Side-chain edits to a minibinder against a Parapedobacter Tat pathway signal sequence protein

The target was the Tat (twin-arginine translocation) pathway signal sequence protein from Parapedobacter, or possibly one domain of it.

Target sequence: MSTFNLDYEYDLYLSRVGLDKKKMDKSHRRETKRAFMAGAGSVLAMLGDIADMNEADAMAVLSRVKHDVAEYWVREATNSN

Starting binder sequence: SSESSLEEVIAEFLAFLFAPFSTLLSVISSSSSSSEEELEEAHSRFESADEEEERRLWRRLQRAVRRERRRRR

Folding the sequences together gives this model.
């Protein structure tokens, strides 16, 4: 049985970005979880897509996605002030 | 023994992808302990996949998908 759990990952995400469920109103909690789960769903779809590629193309897709995610969050860190 | 289900391979691959992301967020979100050196290390670690392990997981994924398609015929 898999040990990967999206609800656990969502709770970890909230912790990492400093969001407290008790301080979030109902609308904020709902919108945040919807966005998180949509992002996770997109990654799952990507796994399906790359299974049909050759190895070199699959690795390039993974590399590009990781680069884009890292670039986004580094930019967020420099602009959050 | 080496015949993982599609669900198991997907879960393992997601865990592989998500673990370094959580580390990246931890460094980026820590305002009092974040330094340029720590941010650069977290960025580099996130982008620098264990390439051999990544290829291994992808090969397992492709096998599992092909196996599942045969079973659903």
């Amino acid at each position: 049985m898999s040990t990967f759990n999206l609800d656990y990952e969502y709770d970890l995400y909230l912790s990492r970005v400093g969001l407290d469920k008790k301080k979030m109103d109902k609308s904020h909690r709902r919108e945040t979880k919807r966005a998180f789960m949509a992002g996770a769903g997109s990654v799952l779809a990507m796994l399906g897509d790359i299974a049909d590629m050759n190895e070199a193309d699959a690795m390039a897709v993974l590399s590009r996605v990781k680069h884009d995610v890292a670039e986004y969050w580094v930019r967020e860190a420099t602009n959050s002030n | 023994s080496s015949e993982s289900s599609l669900e198991e391979v997907i879960a393992e691959f997601l865990a592989f992808l998500f673990a370094p992301f959580s580390t990246l967020l931890s460094v980026i979100s820590s305002s009092s302990s974040s330094s340029e050196e720590e941010l650069e290390e977290a960025h580099s670690r996130f982008e620098s996949a264990d390439e051999e392990e990544e290829r291994r997981l992808w090969r397992r994924l492709q096998r599992a998908v092909r196996r599942e398609r045969r079973r659903r015929r």

All structures and outcomes described here were computed, and none was confirmed by experiment.

The first design carried Glu47Leu in binder helix 2, where the glutamate had hydrogen-bonded to target His67 and touched Ala70. When this edit was introduced, predicted binding stayed about the same. Leucine lay against target Lys66, His67 and Ala70, perhaps making up for the lost hydrogen bond. The starting binder remained the parent, the best design so far and the basis for the next edit.

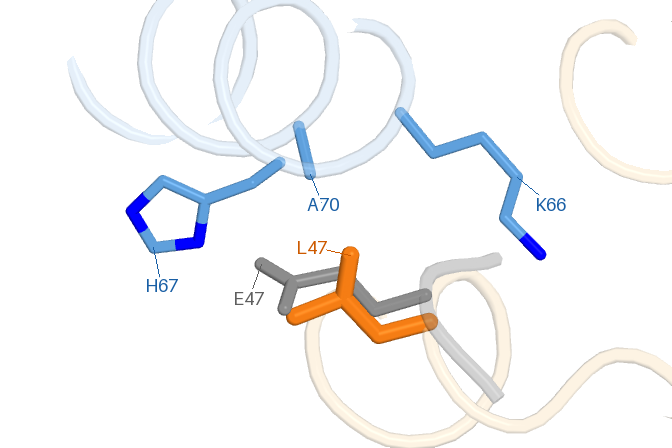
Glu47Leu beside target Lys66, His67 and Ala70, with the old side chain in gray, the new one in orange and target residues in blue. Dashes in these pictures mark polar contacts in a single prediction; a bond that most other predictions lack is treated as absent in the text.

Gln62Ile replaced a helix 3 glutamine that hydrogen-bonded to the backbone of target Ala51 and Met53. As modelled, it appeared to impair binding severely. The binder could not be placed reliably, so new contacts were unknown, but the inability of an isoleucine side chain to form those bonds was a plausible cause.

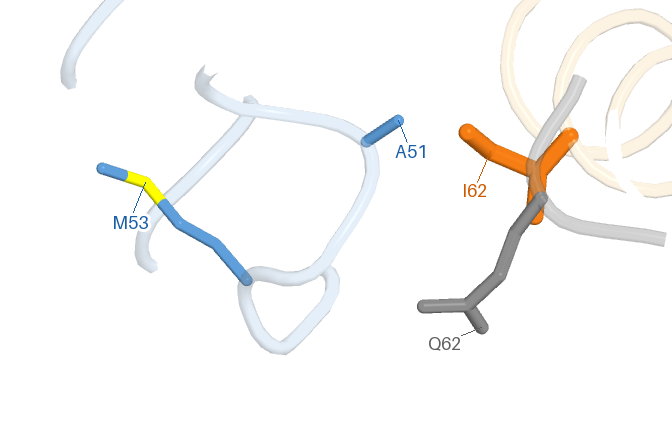
Gln62Ile with target Ala51 and Met53.

The next design combined Ser2Pro, at a loop position without stable target contact, with Trp58Leu and Leu61Tyr in helix 3. Trp58 had hydrogen-bonded to the backbone of target Ile50 and rested against Ile50, Asn54, Glu55, Ala58 and Met59, while Leu61 touched target Leu47 and Ala51. Predicted binding was preserved, and the edits were not kept. Leu58 lost the hydrogen bond and the Asn54 contact, whereas Tyr61 gained a bond to the backbone of target Leu47, so losses and gains may have balanced.

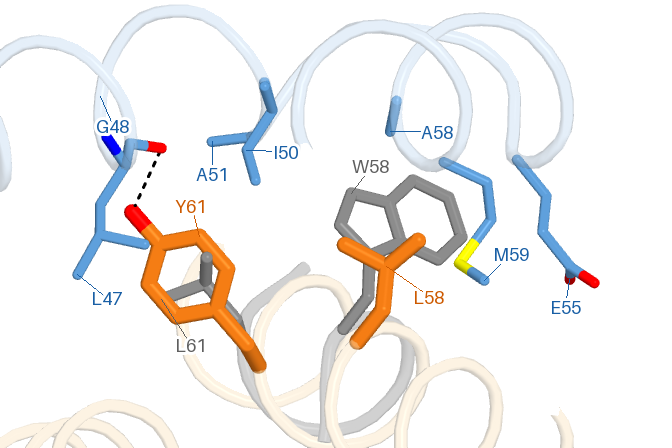
Trp58Leu and Leu61Tyr with target Leu47, Ile50, Ala51, Glu55 and Met59.

Leu14Ile altered a helix 1 residue that sat against target Phe4 and Leu47. Predicted affinity declined steeply from that of the parent. Isoleucine kept both partners and added target Leu44, so the contacts did not explain the loss. Branching next to the backbone may have suited this helical site poorly.

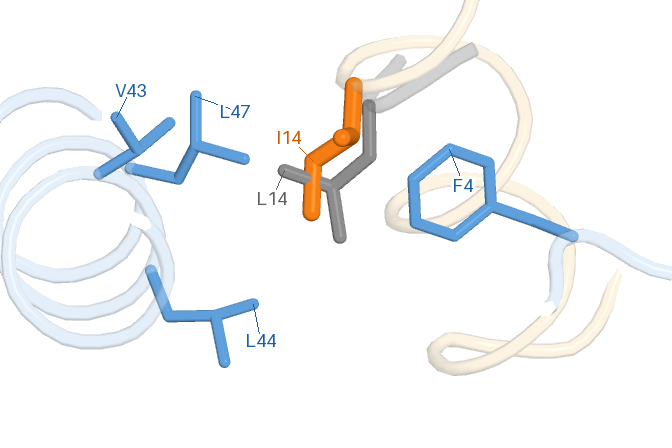
Leu14Ile with target Phe4, Val43, Leu44 and Leu47.

Glu54Ala removed a helix 3 side chain that touched target Leu62 and formed a salt bridge with Lys66. With alanine in place, computed binding hardly changed, and the parent was retained. Ala54 only grazed target Met59 and Leu62, while binder Phe13 gained contact with target Ile50 and Leu62. The salt bridge thus seemed dispensable.

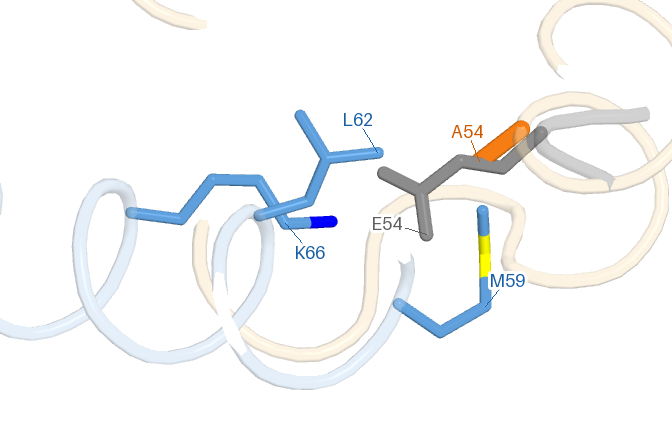
Glu54Ala with target Met59, Leu62 and Lys66.

Phe18Asn replaced a helix 1 ring that lay against target Phe4, Glu9 and Ala40. In the model, this greatly weakened binding. Asparagine hydrogen-bonded to target Glu9 but lost the ring's packing, and binder Leu25 lost contact with target Tyr13 and Arg16. A small polar group was probably a poor substitute for buried hydrophobic surface.

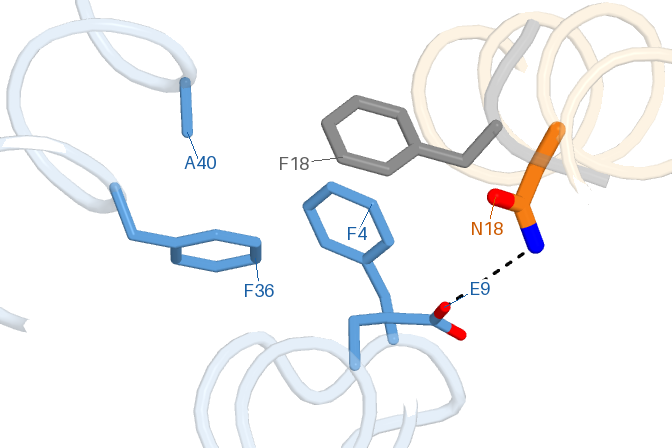
Phe18Asn with target Phe4, Glu9, Phe36 and Ala40.

Ile28Val, Ser32Ala and Phe46Tyr were made together. Ile28 in helix 1 had touched target Trp73 and Ala77, loop residue Ser32 had no regular partner, and Phe46 in helix 2 covered target Lys66, Val69 and Ala70. Predicted binding was improved, and this design became the parent. Val28 met target Trp73 and Val74, Ala32 stayed free of the target, and Tyr46 kept the same partners. The gain could not be assigned to any one edit.

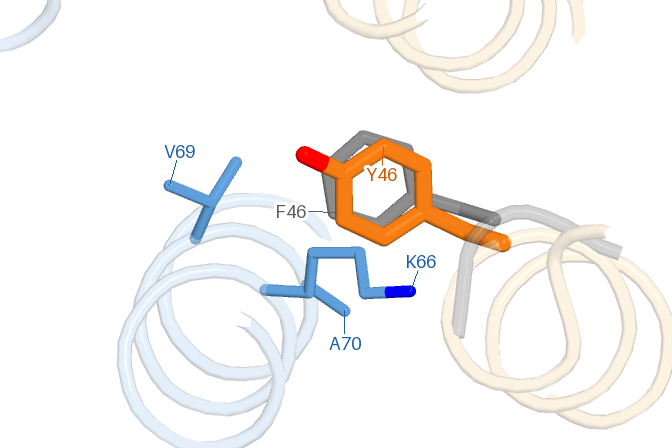
Phe46Tyr with target Lys66, Val69 and Ala70.

Leu25Phe, Glu47Phe and Arg59Leu changed one residue in each binder helix. Leu25 had contacted target Tyr13, Arg16 and Trp73, Glu47 had hydrogen-bonded to target His67, and Arg59 had formed a salt bridge with target Glu55. Computed affinity fell far below the parent's. Phe25 kept the leucine's partners and Phe47 touched target His67 and Ala70, but both polar interactions disappeared, and binder Leu39 and His43 lost target contacts. The larger rings may have displaced helix 2, although no edit was isolated.

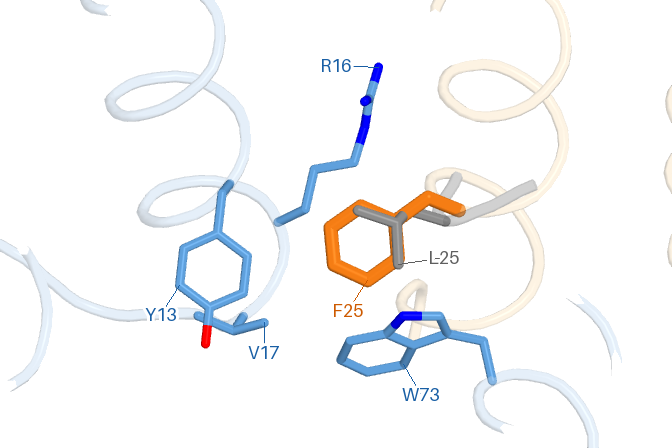
Leu25Phe with target Tyr13, Arg16, Val17 and Trp73.

Leu14Phe enlarged the binder residue facing target Phe4 and Leu47. When the ring was introduced, predicted binding weakened sharply. It reached target Phe4, Leu6, Ala40, Val43 and Leu44 but left Leu47. Together with the isoleucine result, this suggested that the shape of leucine mattered more than hydrophobicity or breadth of contact.

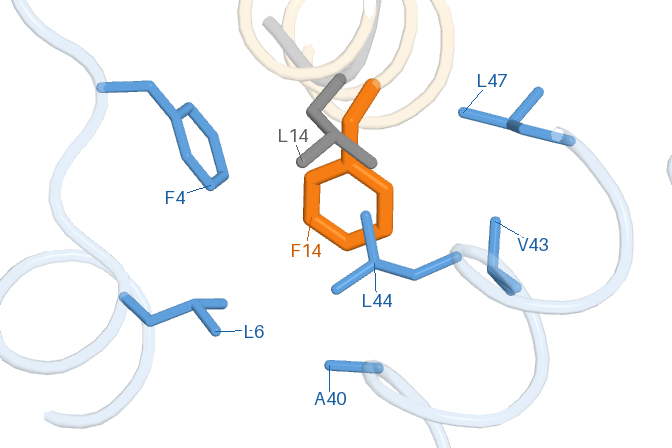
Leu14Phe with target Phe4, Leu6, Ala40, Val43, Leu44 and Leu47.

Another design joined Leu25Met, Tyr46Leu and Arg69His. In the parent, Leu25 met target Tyr13, Arg16 and Trp73, Tyr46 met target Lys66, Val69 and Ala70, and Arg69 in helix 3 paired with target Asp52. The modelled combination appeared to impair binding heavily. Met25 lost Arg16, Leu46 retained only Ala70, and His69 made no lasting contact. Thinner packing and the missing salt bridge could each have contributed.

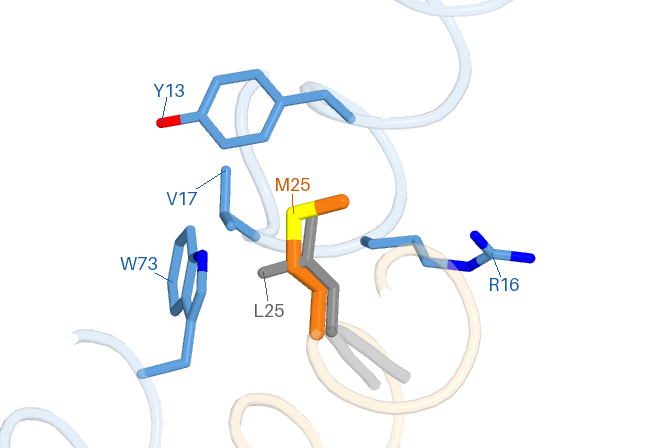
Leu25Met with target Tyr13, Arg16, Val17 and Trp73.

Phe18Leu, Phe21Met and Glu54Phe followed. Phe18 had faced target Phe4, Glu9 and Ala40, Phe21 had faced target Val69 and Trp73, and Glu54 had touched target Met59 and Leu62 while pairing with Lys66. Predicted binding was severely impaired. No dependable arrangement of the complex emerged. Removing two aromatic rings from helix 1 was one possible cause, but the added bulk at position 54 could not be excluded.

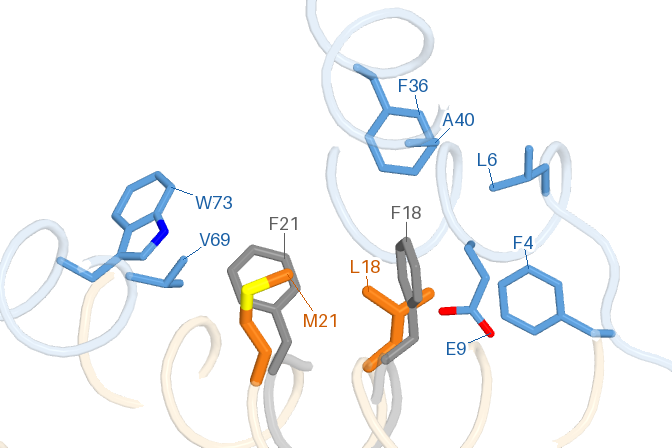
Phe18Leu and Phe21Met with target Phe4, Glu9, Ala40, Val69 and Trp73.

Phe21Leu alone changed the binder ring next to target Val69 and Trp73. Expected affinity showed no real departure from the parent, which was retained. Leucine only brushed those residues, implying that close aromatic packing was not essential here.

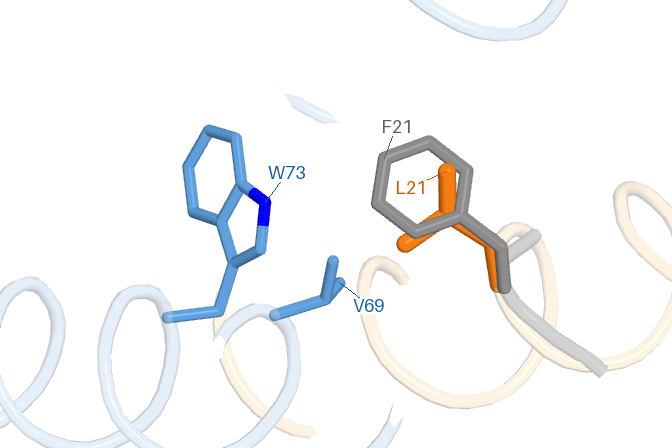
Phe21Leu with target Val69 and Trp73.

Phe18Arg, Ser29Asn and Glu47Trp were then combined. Phe18 had rested on target Phe4, Glu9 and Ala40, while Ser29 and Glu47 hydrogen-bonded to the target's Arg16 backbone and His67, respectively. With these edits, predicted binding became far weaker. The complex was too uncertain for contacts to be read. Placing a charge in the largely nonpolar site of Phe18 may have been costly, though the other edits could have shared responsibility.

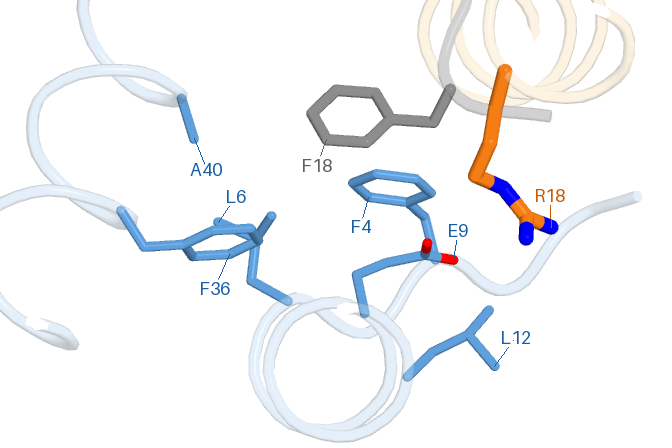
Phe18Arg with target Phe4, Leu6, Glu9, Leu12, Phe36 and Ala40.

His43Lys replaced a helix 2 residue lying against target Ala70 and Val74. As modelled, it enhanced binding, and this design became the parent. Lysine kept both contacts and formed a salt bridge with target Glu71. Its long aliphatic stem probably preserved the packing while bringing a positive charge to the carboxylate.

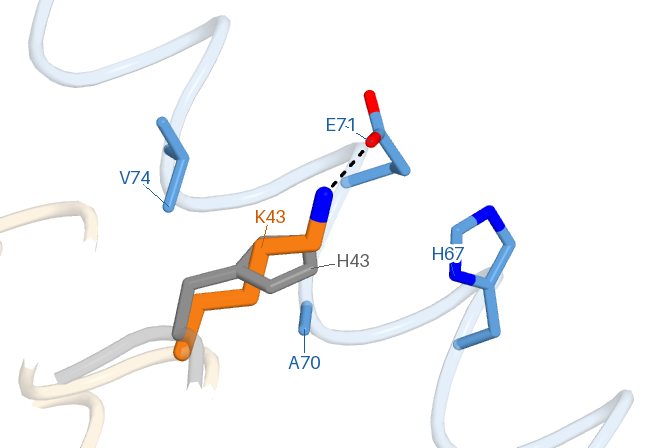
His43Lys with target His67, Ala70, Glu71 and Val74.

Glu51Ile altered a helix 3 residue with no persistent target contact. Computed binding was preserved, and the edit was not carried forward. Isoleucine did not engage the target either, which likely explained the lack of effect.

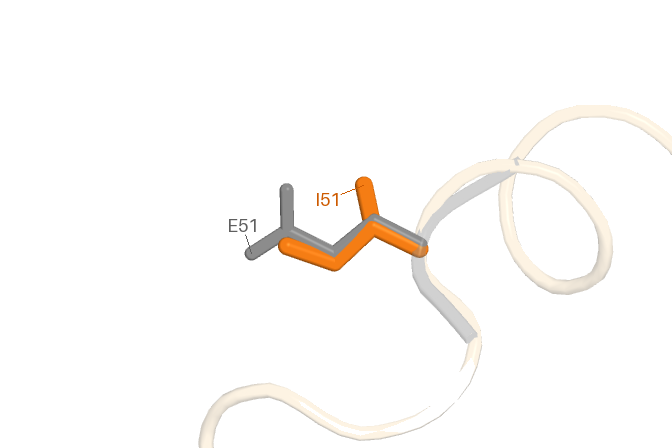
Glu51Ile, with no target residue near enough to be shown.

Ser33Gly, Glu54Met and Leu61Tyr came next. Loop residue Ser33 had no stable partner, Glu54 contacted target Met59, Leu62 and Lys66, and Leu61 touched target Leu47 and Ala51. Predicted affinity declined from that of the parent. Gly33 remained unengaged, Met54 kept the nonpolar contacts without the salt bridge, and Tyr61 added a hydrogen bond to the backbone of target Leu47. This design alone could not show which edit was responsible.

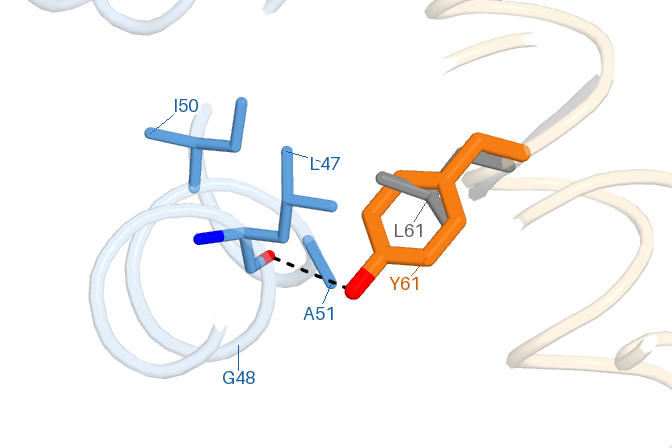
Leu61Tyr with target Leu47, Gly48, Ile50 and Ala51.

Leu61Tyr was also made by itself, at the same site beside target Leu47 and Ala51. When it was introduced, predicted binding weakened. Tyrosine again bonded to the Leu47 backbone, while binder Phe18 lost contact with target Ala40. The larger ring may have shifted the binder's seating, and this edit could have accounted for the preceding decline.

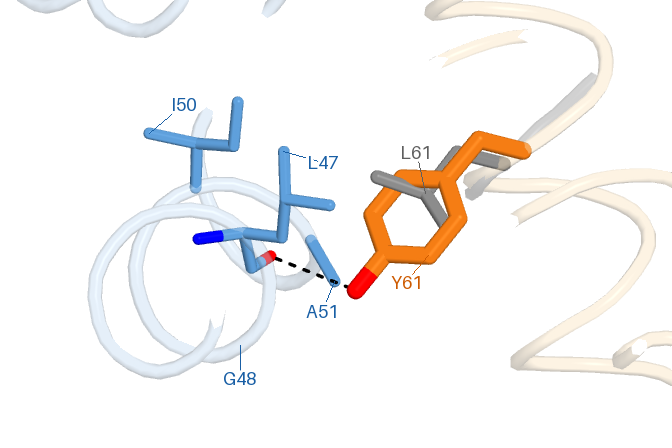
Leu61Tyr alone, with target Leu47, Gly48, Ile50 and Ala51.

Pro20Gln and Ser26Ala in helix 1 were combined with Leu61Tyr. Pro20 had lacked a consistent partner, Ser26 had touched target Arg16, and Leu61 had met target Leu47 and Ala51. In the model, binding appeared essentially unaffected, and the parent was retained. Gln20 skimmed target Lys66, Ala26 kept the Arg16 contact, and Tyr61 bonded to the backbone of target Leu47 and Gly48, while binder Trp58 lost its hydrogen bond. The accompanying edits may have offset the cost of tyrosine, as in the design containing Trp58Leu.

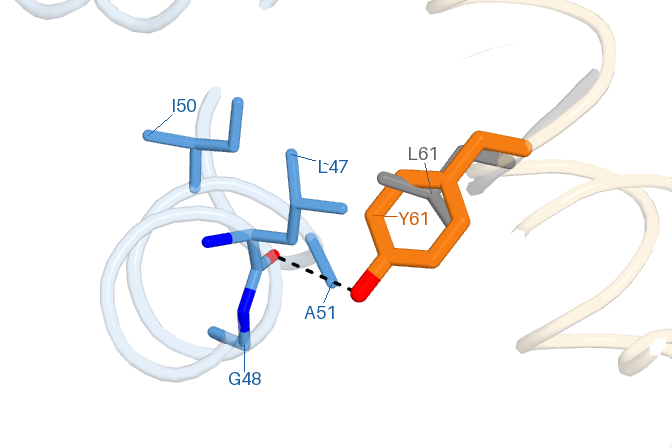
Leu61Tyr beside target Leu47, Gly48, Ile50 and Ala51.

The best design overall carried Ile28Val, Ser32Ala, His43Lys and Phe46Tyr. It was predicted to bind far better than the starting binder, with a confidently modelled interface.

Final binder sequence: SSESSLEEVIAEFLAFLFAPFSTLLSVVSSSASSSEEELEEAKSRYESADEEEERRLWRRLQRAVRRERRRRR

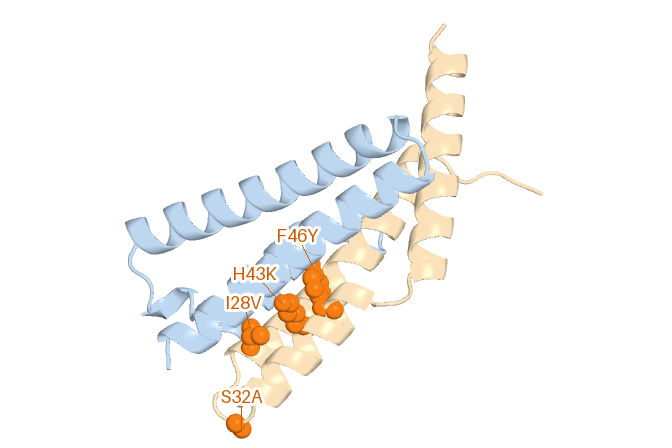
The final complex, with the target in pale blue, the binder in pale orange and side chains that differ from the start as orange spheres.

The predictions favored a closely fitted hydrophobic face on binder helix 1, with leucine at position 14 against target Phe4 and Leu47 and phenylalanine at 18 against target Phe4, Glu9 and Ala40. On helix 2, they favored lysine at 43 within reach of target Glu71. On helix 3, they favored glutamine at 62 to bond with the target backbone and leucine at 61, where tyrosine never brought a gain. Support for Leu25 and Val28 near target Trp73, an aromatic ring at 46, and arginines at 59 and 69 opposite target Glu55 and Asp52 was less direct, coming only from combined edits.

Binder positions 21, 47, 51 and 54 each tolerated the single edit tried there. The changes to avoid, according to the predictions, were reshaping Leu14, giving up the ring of Phe18 and removing the hydrogen bonds of Gln62. Extra contacts alone did not reliably improve predicted binding.